The target is a salt-stress induced protein from Streptococcus.

Target sequence: MMYQTTIKGDKRFHSLSEGYGAPVELFGYTEDGETPMSLVNIALASCVTMCLQSYFAKYQGIEELAIQVDSNYEEGHFTLAIHLPKDLILENEQELLAFVDNYCRVKKLFREDIKVDISLAK

Starting nanobody, numbered sequentially rather than by an antibody scheme: QVKLEESGGGSVQAGGSLRLSCAASGHSFSNYIMGWFRQVPGKEREGVARIDVGLGIRWYADSVRDRFTISQDNAKNTVYLQMNSLKLEDTAIYYCTLDYPDEDYEFYWKEVWGQGTQVTVSS

Folding the sequences together gives this model.
């Protein structure tokens, strides 16, 4: 298995990771910091972002691109909105989204009944 | 372990056509991109065409977009580059490539390169 981590807890609703870099601190409530569920949301949004980076590098030769992905989760439904620079020429939106859907490994870990809707924002 | 076998290069007069083939073996990838780069001596390699074998997404360099066509035969694990209306500036060594996602490094892509085949266009 290629991924390993250790989580250490010291008190209720608090834990700290030991892994591949700076520790990730996790809490039970979003008012205190990231939570286990908010981290899943971050992982999905980051995965989508890096798939976008790969698409533009491979098909448009763009290695540096300002990308913003807004991700919301509610009741088994992730909604992600991709924001790209206004001056970017996007040749084919459907190909971009199909590429993201095909290459996002985090998305593929979810059960079939979890909905993941990914779209380009205006 | 991935092997690329290129064929179809050679000499042709300007305005003529050639078809390059690249057969891939030694893999069981479901997601990969095959394509062609070319290199004129003294210049950097440039991408010519790519096809996402699973999704069918195709890409072409501007200099060849209306003259070259990339296609696939999935039963033979082979991609083809049909080169029409060849020009003197298309003379180069053409390399088949196969890109696939690394199993260990998330978002890292590995590249496999063929040995190259010479295409020479004469007037």
């Amino acid at each position: 298995m290629m991924y390993q981590t250790t989580i250490k807890g010291d008190k209720r609703f608090h834990s700290l990771s030991e892994g591949y870099g700076a520790p990730v601190e996790l809490f039970g409530y979003t008012e205190d910091g990231e939570t286990p569920m908010s981290l899943v949301n971050i992982a999905l949004a980051s995965c989508v972002t890096m798939c976008l980076q790969s698409y533009f590098a491979k098909y448009q030769g763009i290695e540096e691109l300002a990308i913003q992905v807004d991700s919301n989760y509610e009741e088994g439904h992730f909604t992600l909105a991709i924001h790209l620079p206004k001056d970017l020429i996007l040749e084919n939106e459907q190909e971009l989204l199909a590429f993201v859907d095909n290459y996002c490994r985090v998305k593929k870990l979810f059960r079939e009944d979890i909905k993941v809707d990914i779209s380009l924002a205006k | 372990q991935v092997k690329l076998e290129e064929s179809g290069g050679g000499s042709v007069q300007a305005g003529g056509s050639l078809r390059l083939s690249c057969a891939a073996s030694g893999h069981s990838f479901s997601n990969y991109i095959m394509g062609w780069f070319r290199q004129v001596p003294g210049k950097e390699r440039e991408g010519v065409a790519r096809i996402d074998v699973g999704l069918g997404i195709r890409w072409y360099a501007d200099s060849v977009r209306d003259r070259f066509t990339i296609s696939q035969d999935n039963a033979k694990n082979t991609v083809y580059l049909q080169m029409n209306s060849l020009k003197l500036e298309d003379t180069a060594i053409y390399y088949c490539t196969l890109d696939y996602p690394d199993e260990d490094y998330e978002f890292y892509w590995k590249e496999v390169w063929g040995q190259g085949t010479q295409v020479t266009v004469s007037s």

All structures and binding outcomes here are computed predictions, not measurements.

## Round 1

What does N31D/Y32I/Y108K do for the starting binder?

Result: It is predicted to be harmless but no help, so the start remains the baseline. In CDR1, D31 keeps the hydrogen bond that N31 makes to target N102 but stops resting against target Y103. Binder position 32 only grazes Y103 either way, and position 108 in CDR3 finds no lasting contact.

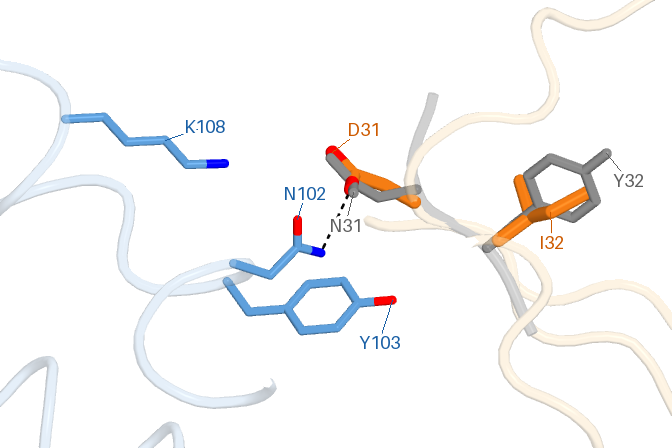
N31D/Y32I near target N102, Y103 and K108, with old side chains gray, new ones orange and target residues blue. Only one of the repeated predictions is pictured each time, with dashes for its possible hydrogen bonds; the discussion ignores those that don't recur across predictions.

## Round 2

Does it matter if E103D shortens an acidic side chain in CDR3?

Result: The design comes out level in the prediction, and the baseline stays. Binder E103 brushes target R105, whereas D103 hydrogen-bonds to it through the binder's backbone, an added contact that brings no evident advantage.

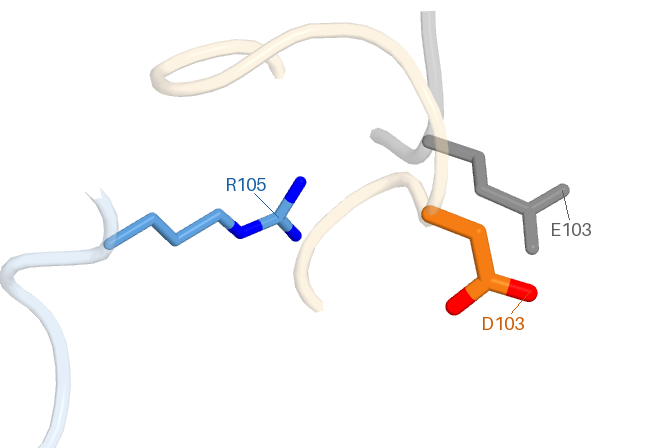
E103D beside target R105.

## Round 3

How does the binder fare with G54T/D99E?

Result: It outperforms the baseline in silico, and both edits carry forward. In CDR2, T54 lightly touches target N102, where glycine has no regular contact. In CDR3, E99 retains the salt bridge that D99 makes with target K58. The longer acid may reach the lysine more comfortably, but the effects of the two edits cannot be separated.

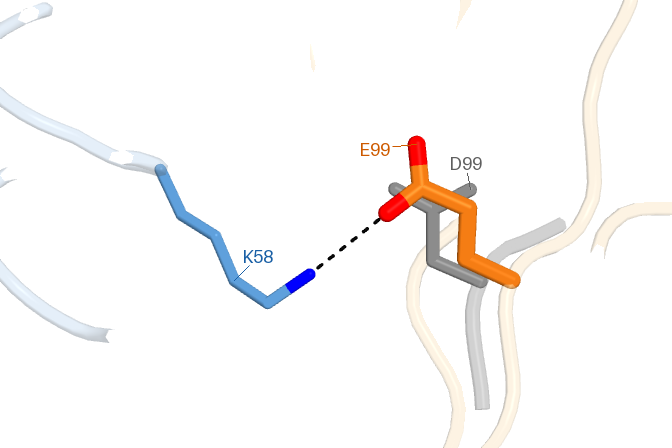
D99E beside target K58.

## Round 4

What follows from N31P/E99D/Y105I?

Result: The design is inferior by the score and is set aside. Binder P31 lies against target N102 and Y103 but lacks the asparagine's hydrogen bond to N102. Binder D99 keeps the salt bridge to target K58, leans on that lysine and hydrogen-bonds to target Y59. Binder position 105 trades a faint contact with target Y3 for one with R105.

The binder also shifts. Its I33 moves from target K58 to Y59 and F99, its L55 leaves F99, and target Y103 bonds to the backbone of binder Y32 instead of to binder D52. No single edit can be blamed.

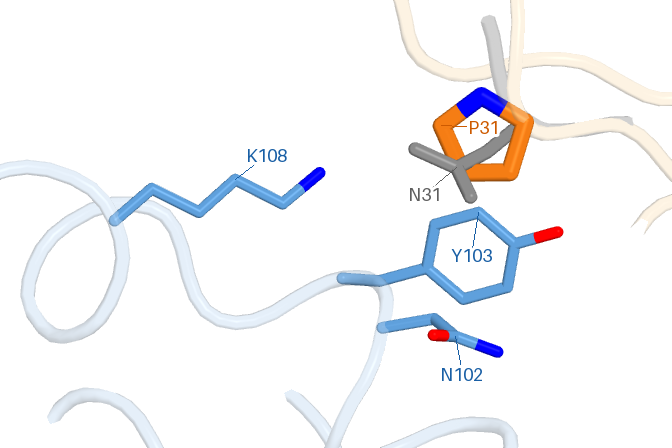
N31P near target N102, Y103 and K108, with the old binder overlaid on the new pose.

## Round 5

What happens when D52I replaces an acid in CDR2 with a hydrophobic side chain?

Result: The design comes out far ahead in the prediction and becomes the baseline. Binder D52 hydrogen-bonds to target Y103, while I52 sits against target A98, and the binder settles into a different pose. Its I33 leaves target K58 for F99 and Y103, and its R50 gains a salt bridge with target E95. In exchange, binder L55 loses target F99 and binder I57 loses target Y59.

Target A98, F99 and Y103 form a largely nonpolar helical patch. Burying a carboxylate there probably costs more than its hydrogen bond repays, whereas isoleucine sheds water easily.

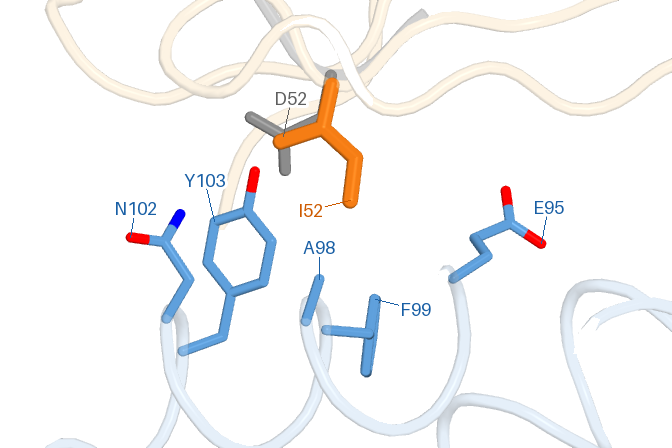
D52I among target E95, A98, F99, N102 and Y103, with the old binder overlaid on the new pose.

## Round 6

How does N31D/Y32V/R58T compare with the baseline?

Result: It is superior by the score, and all three edits are kept. Binder N31 hydrogen-bonds to target N102 and rests on target Y103; D31 instead bonds to Y103 through its backbone. Binder V32 skims Y103 as the tyrosine does, and T58 preserves the backbone hydrogen bond from binder R58 to target N92. These contacts do not reveal which edit helps, and N31D is also part of the neutral set in round 1.

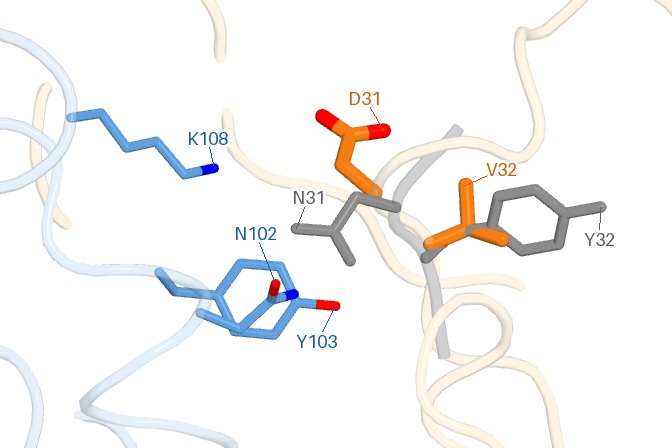
N31D/Y32V near target N102, Y103 and K108.

## Round 7

What is the effect of removing a CDR3 charge with E103S?

Result: The design ties in silico, and the edit is not kept. Both glutamate and serine form a backbone-to-backbone hydrogen bond with target M1, which suggests that the side chain matters little here.

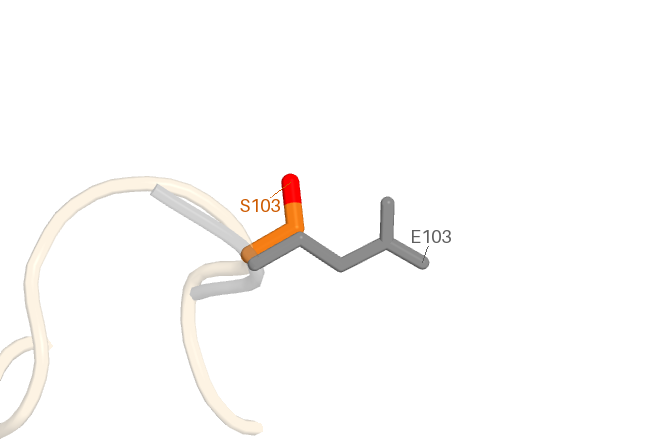
E103S on the binder, with no target residue near enough to draw.

## Round 8

Where does P101L/E103S/Y108K leave the design?

Result: It comes out behind in the prediction, so the baseline holds. Binder P101 rests on target Y103, and the larger L101 also reaches target S54 and F99. Meanwhile binder F107 loses its backbone hydrogen bond to S54, and binder S103 bonds to the backbone of target Y103 rather than M1. Binder position 108 still has no stable contact.

Since E103S is neutral alone, P101L is the likeliest cause, perhaps by altering the loop's shape, though this round does not isolate it.

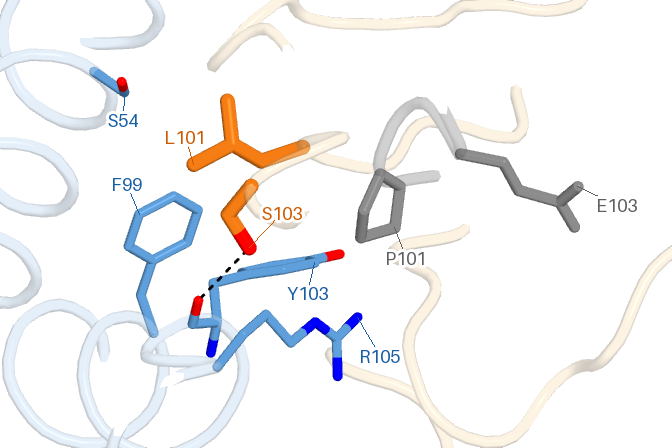
P101L/E103S near target S54, F99, Y103 and R105.

## Round 9

What does a large aromatic side chain do in CDR3 with D102W?

Result: The edit is predicted to be harmful and is dropped. Binder W102 keeps the aspartate's backbone hydrogen bond to target R105 without adding contacts of its own. Binder I52 gains target F99, but binder E103 loses its backbone bond with target M1. The bulky ring may displace this stretch of the loop.

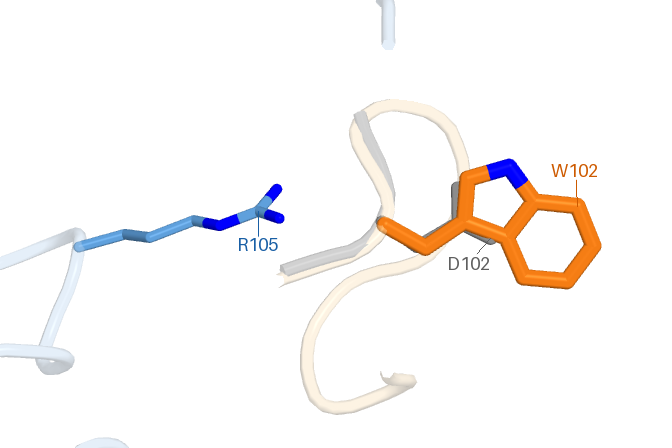
D102W beside target R105.

## Round 10

How does the design respond to a positive charge in CDR1, through I33K?

Result: It underperforms severely in silico, and the baseline stands. Binder I33 nestles against target F99 and Y103, while the lysine variant cannot be placed reliably, so its contacts are unknown. A plausible reason is the cost of burying a charge on this aromatic surface.

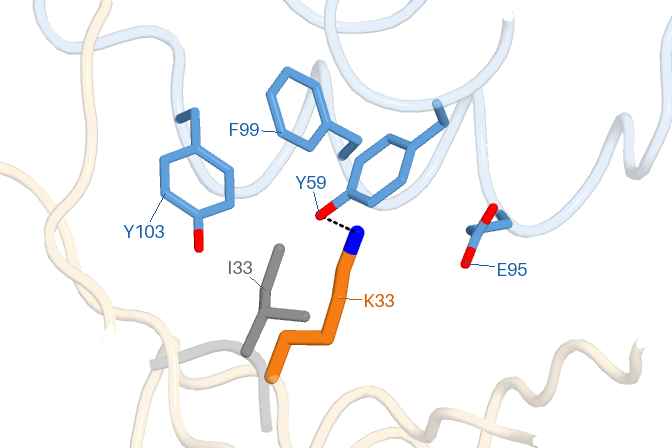
I33K with target Y59, E95, F99 and Y103.

## Round 11

What if I33Y/R50G enlarges one binder side chain and removes another?

Result: The design falls far behind in the prediction, and neither edit is kept. In the baseline, binder I33 covers target F99 and Y103, while binder R50 lies along target Y59 and forms a salt bridge with E95. The variant yields no trustworthy pose. Tyrosine may be too large and glycine cannot supply the salt bridge, so either or both could be responsible.

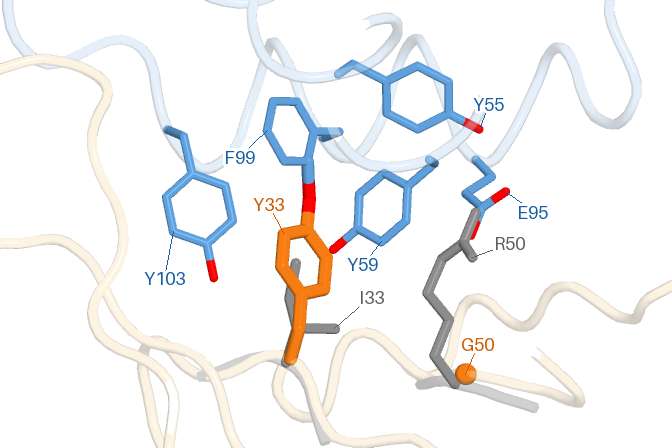
I33Y/R50G with target Y55, Y59, E95, F99 and Y103.

## Round 12

What comes of restoring two starting residues with D31N/I52D?

Result: The design is far inferior by the score, and the baseline is unchanged. Binder N31 again bonds to target N102 and rests on Y103, and D52 exchanges the isoleucine's contacts with target A98 and Y103 for a hydrogen bond to Y103.

Other early contacts return too. Binder I33 retreats from target F99 and Y103 to K58, binder R50 leaves target Y59 for the K58 backbone, and binder L55 regains F99. This largely mirrors round 5, pointing to binder position 52 as the probable driver.

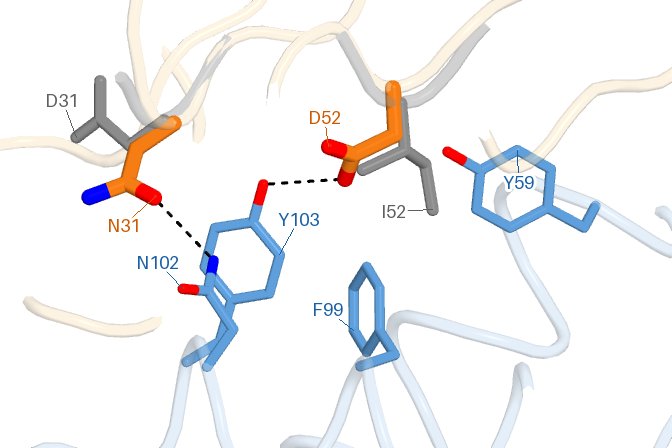
D31N/I52D near target Y59, F99, N102 and Y103, with the old binder overlaid on the new pose.

## Round 13

Does adding a lysine to CDR1 with S30K change anything?

Result: The edit is predicted to be harmless, with no gain, and is not adopted. Neither serine nor lysine holds a contact with the target, so the charge probably stays in water.

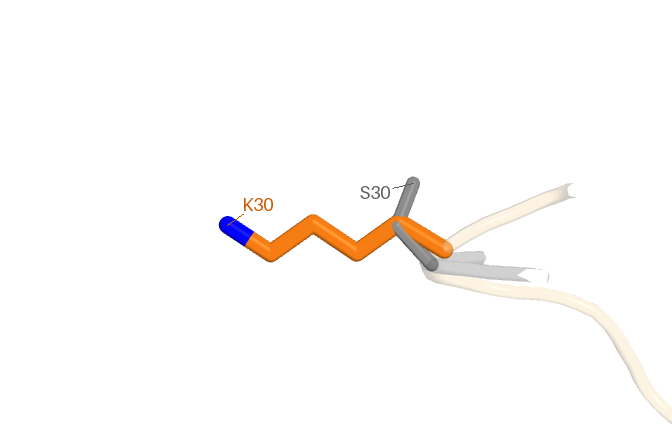
S30K on the binder, with no target residue near enough to draw.

## Round 14

How does lengthening a CDR3 acid with D104E play out?

Result: The two designs perform about equally in silico, so the baseline keeps D104. Either acid only grazes target M1, and the extra reach finds no new partner.

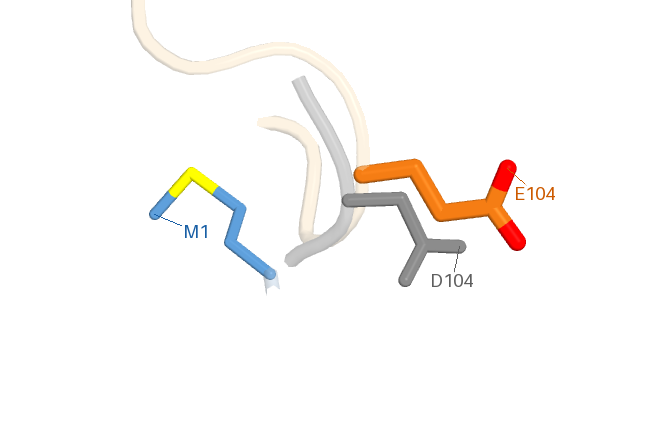
D104E beside target M1.

## Round 15

What does W109L, a smaller hydrophobic residue in CDR3, bring?

Result: It is predicted to be very harmful, and the tryptophan stays. Binder W109 spans target K58, F99 and Y103, while leucine retains the aromatic partners but misses K58. Binder E99 now lies against that lysine and binder E111 forms a salt bridge with it, while binder L55 loses target N102. The new contacts apparently cannot replace the broad indole ring.

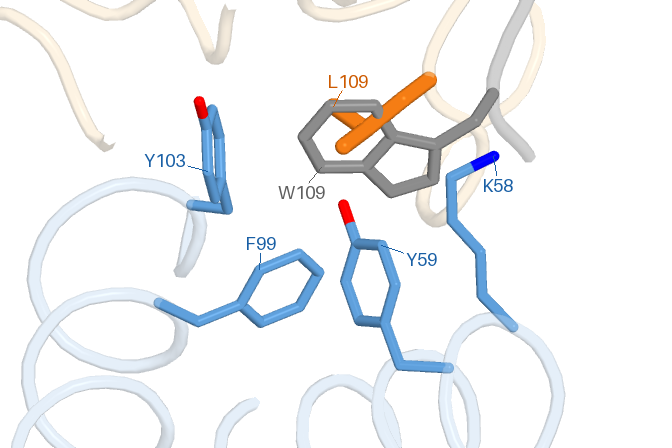
W109L among target K58, Y59, F99 and Y103.

## Round 16

How does an aromatic ring fare in place of the CDR3 proline, with P101F?

Result: The design underperforms by a wide margin in silico and is not kept. Binder F101 extends the proline's contact with target Y103 to S54 and F99. Binder E111 gains a salt bridge with target K58, and binder W59 loses target E95. As with leucine in round 8, wider contact accompanies a poorer prediction, suggesting that proline's compactness or rigidity is what suits this site.

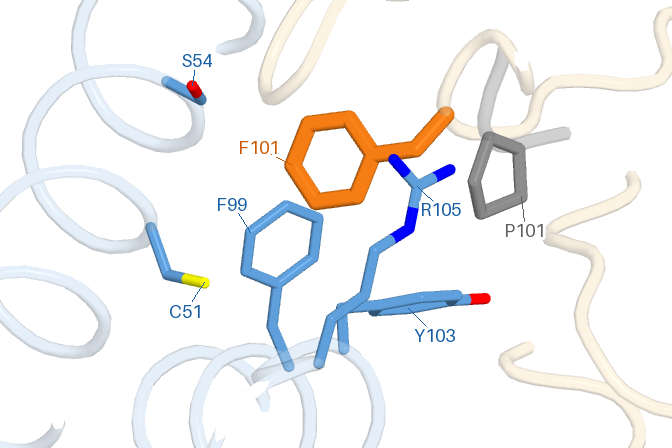
P101F among target C51, S54, F99, Y103 and R105.

## The resulting design

Which design is best overall? The baseline from round 6 comes out far ahead of the start in the prediction, with a confidently modelled interface. It carries N31D/Y32V/D52I/G54T/R58T/D99E.

Final sequence: QVKLEESGGGSVQAGGSLRLSCAASGHSFSDVIMGWFRQVPGKEREGVARIIVTLGITWYADSVRDRFTISQDNAKNTVYLQMNSLKLEDTAIYYCTLEYPDEDYEFYWKEVWGQGTQVTVSS

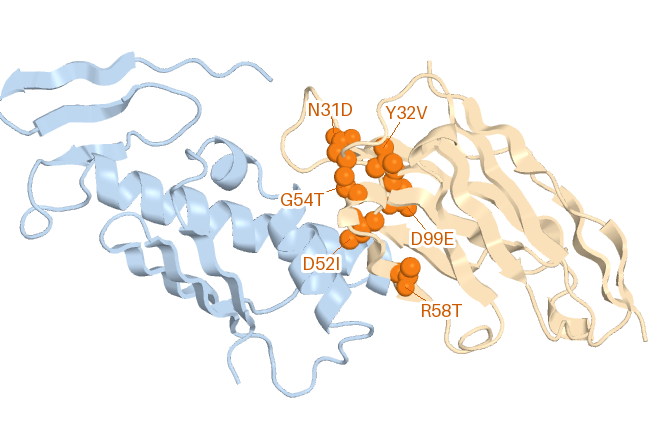
The whole final complex, with the target pale blue, the binder pale orange and side chains that differ from the start as orange spheres.

## What does this target want from a binder?

The predictions favor nonpolar cover over target A98, F99 and Y103. The binder supplies it with isoleucines at 33 and 52, a compact proline at 101 and a broad tryptophan at 109, with D52I the clearest single gain. Binder L55 and I57 also cover target A98, and binder F107 lies on target C47, M50 and C51, although no round edits these three.

Around that core, the favored design pairs charges: binder R50 with target E95, and binder E99 with target K58, with both also contacting target Y59. Neither position is tested alone. Binder positions 31, 58, 102 and 103 hydrogen-bond through their backbones, and 103 accepts a small neutral side chain.

The predictions argue against aspartate at binder position 52, lysine at 33, tyrosine at 33 combined with the loss of R50, bulky replacements at 101 or 102, and shrinking W109 to leucine. The edits tried at peripheral binder positions 30 and 104 leave predicted binding about the same.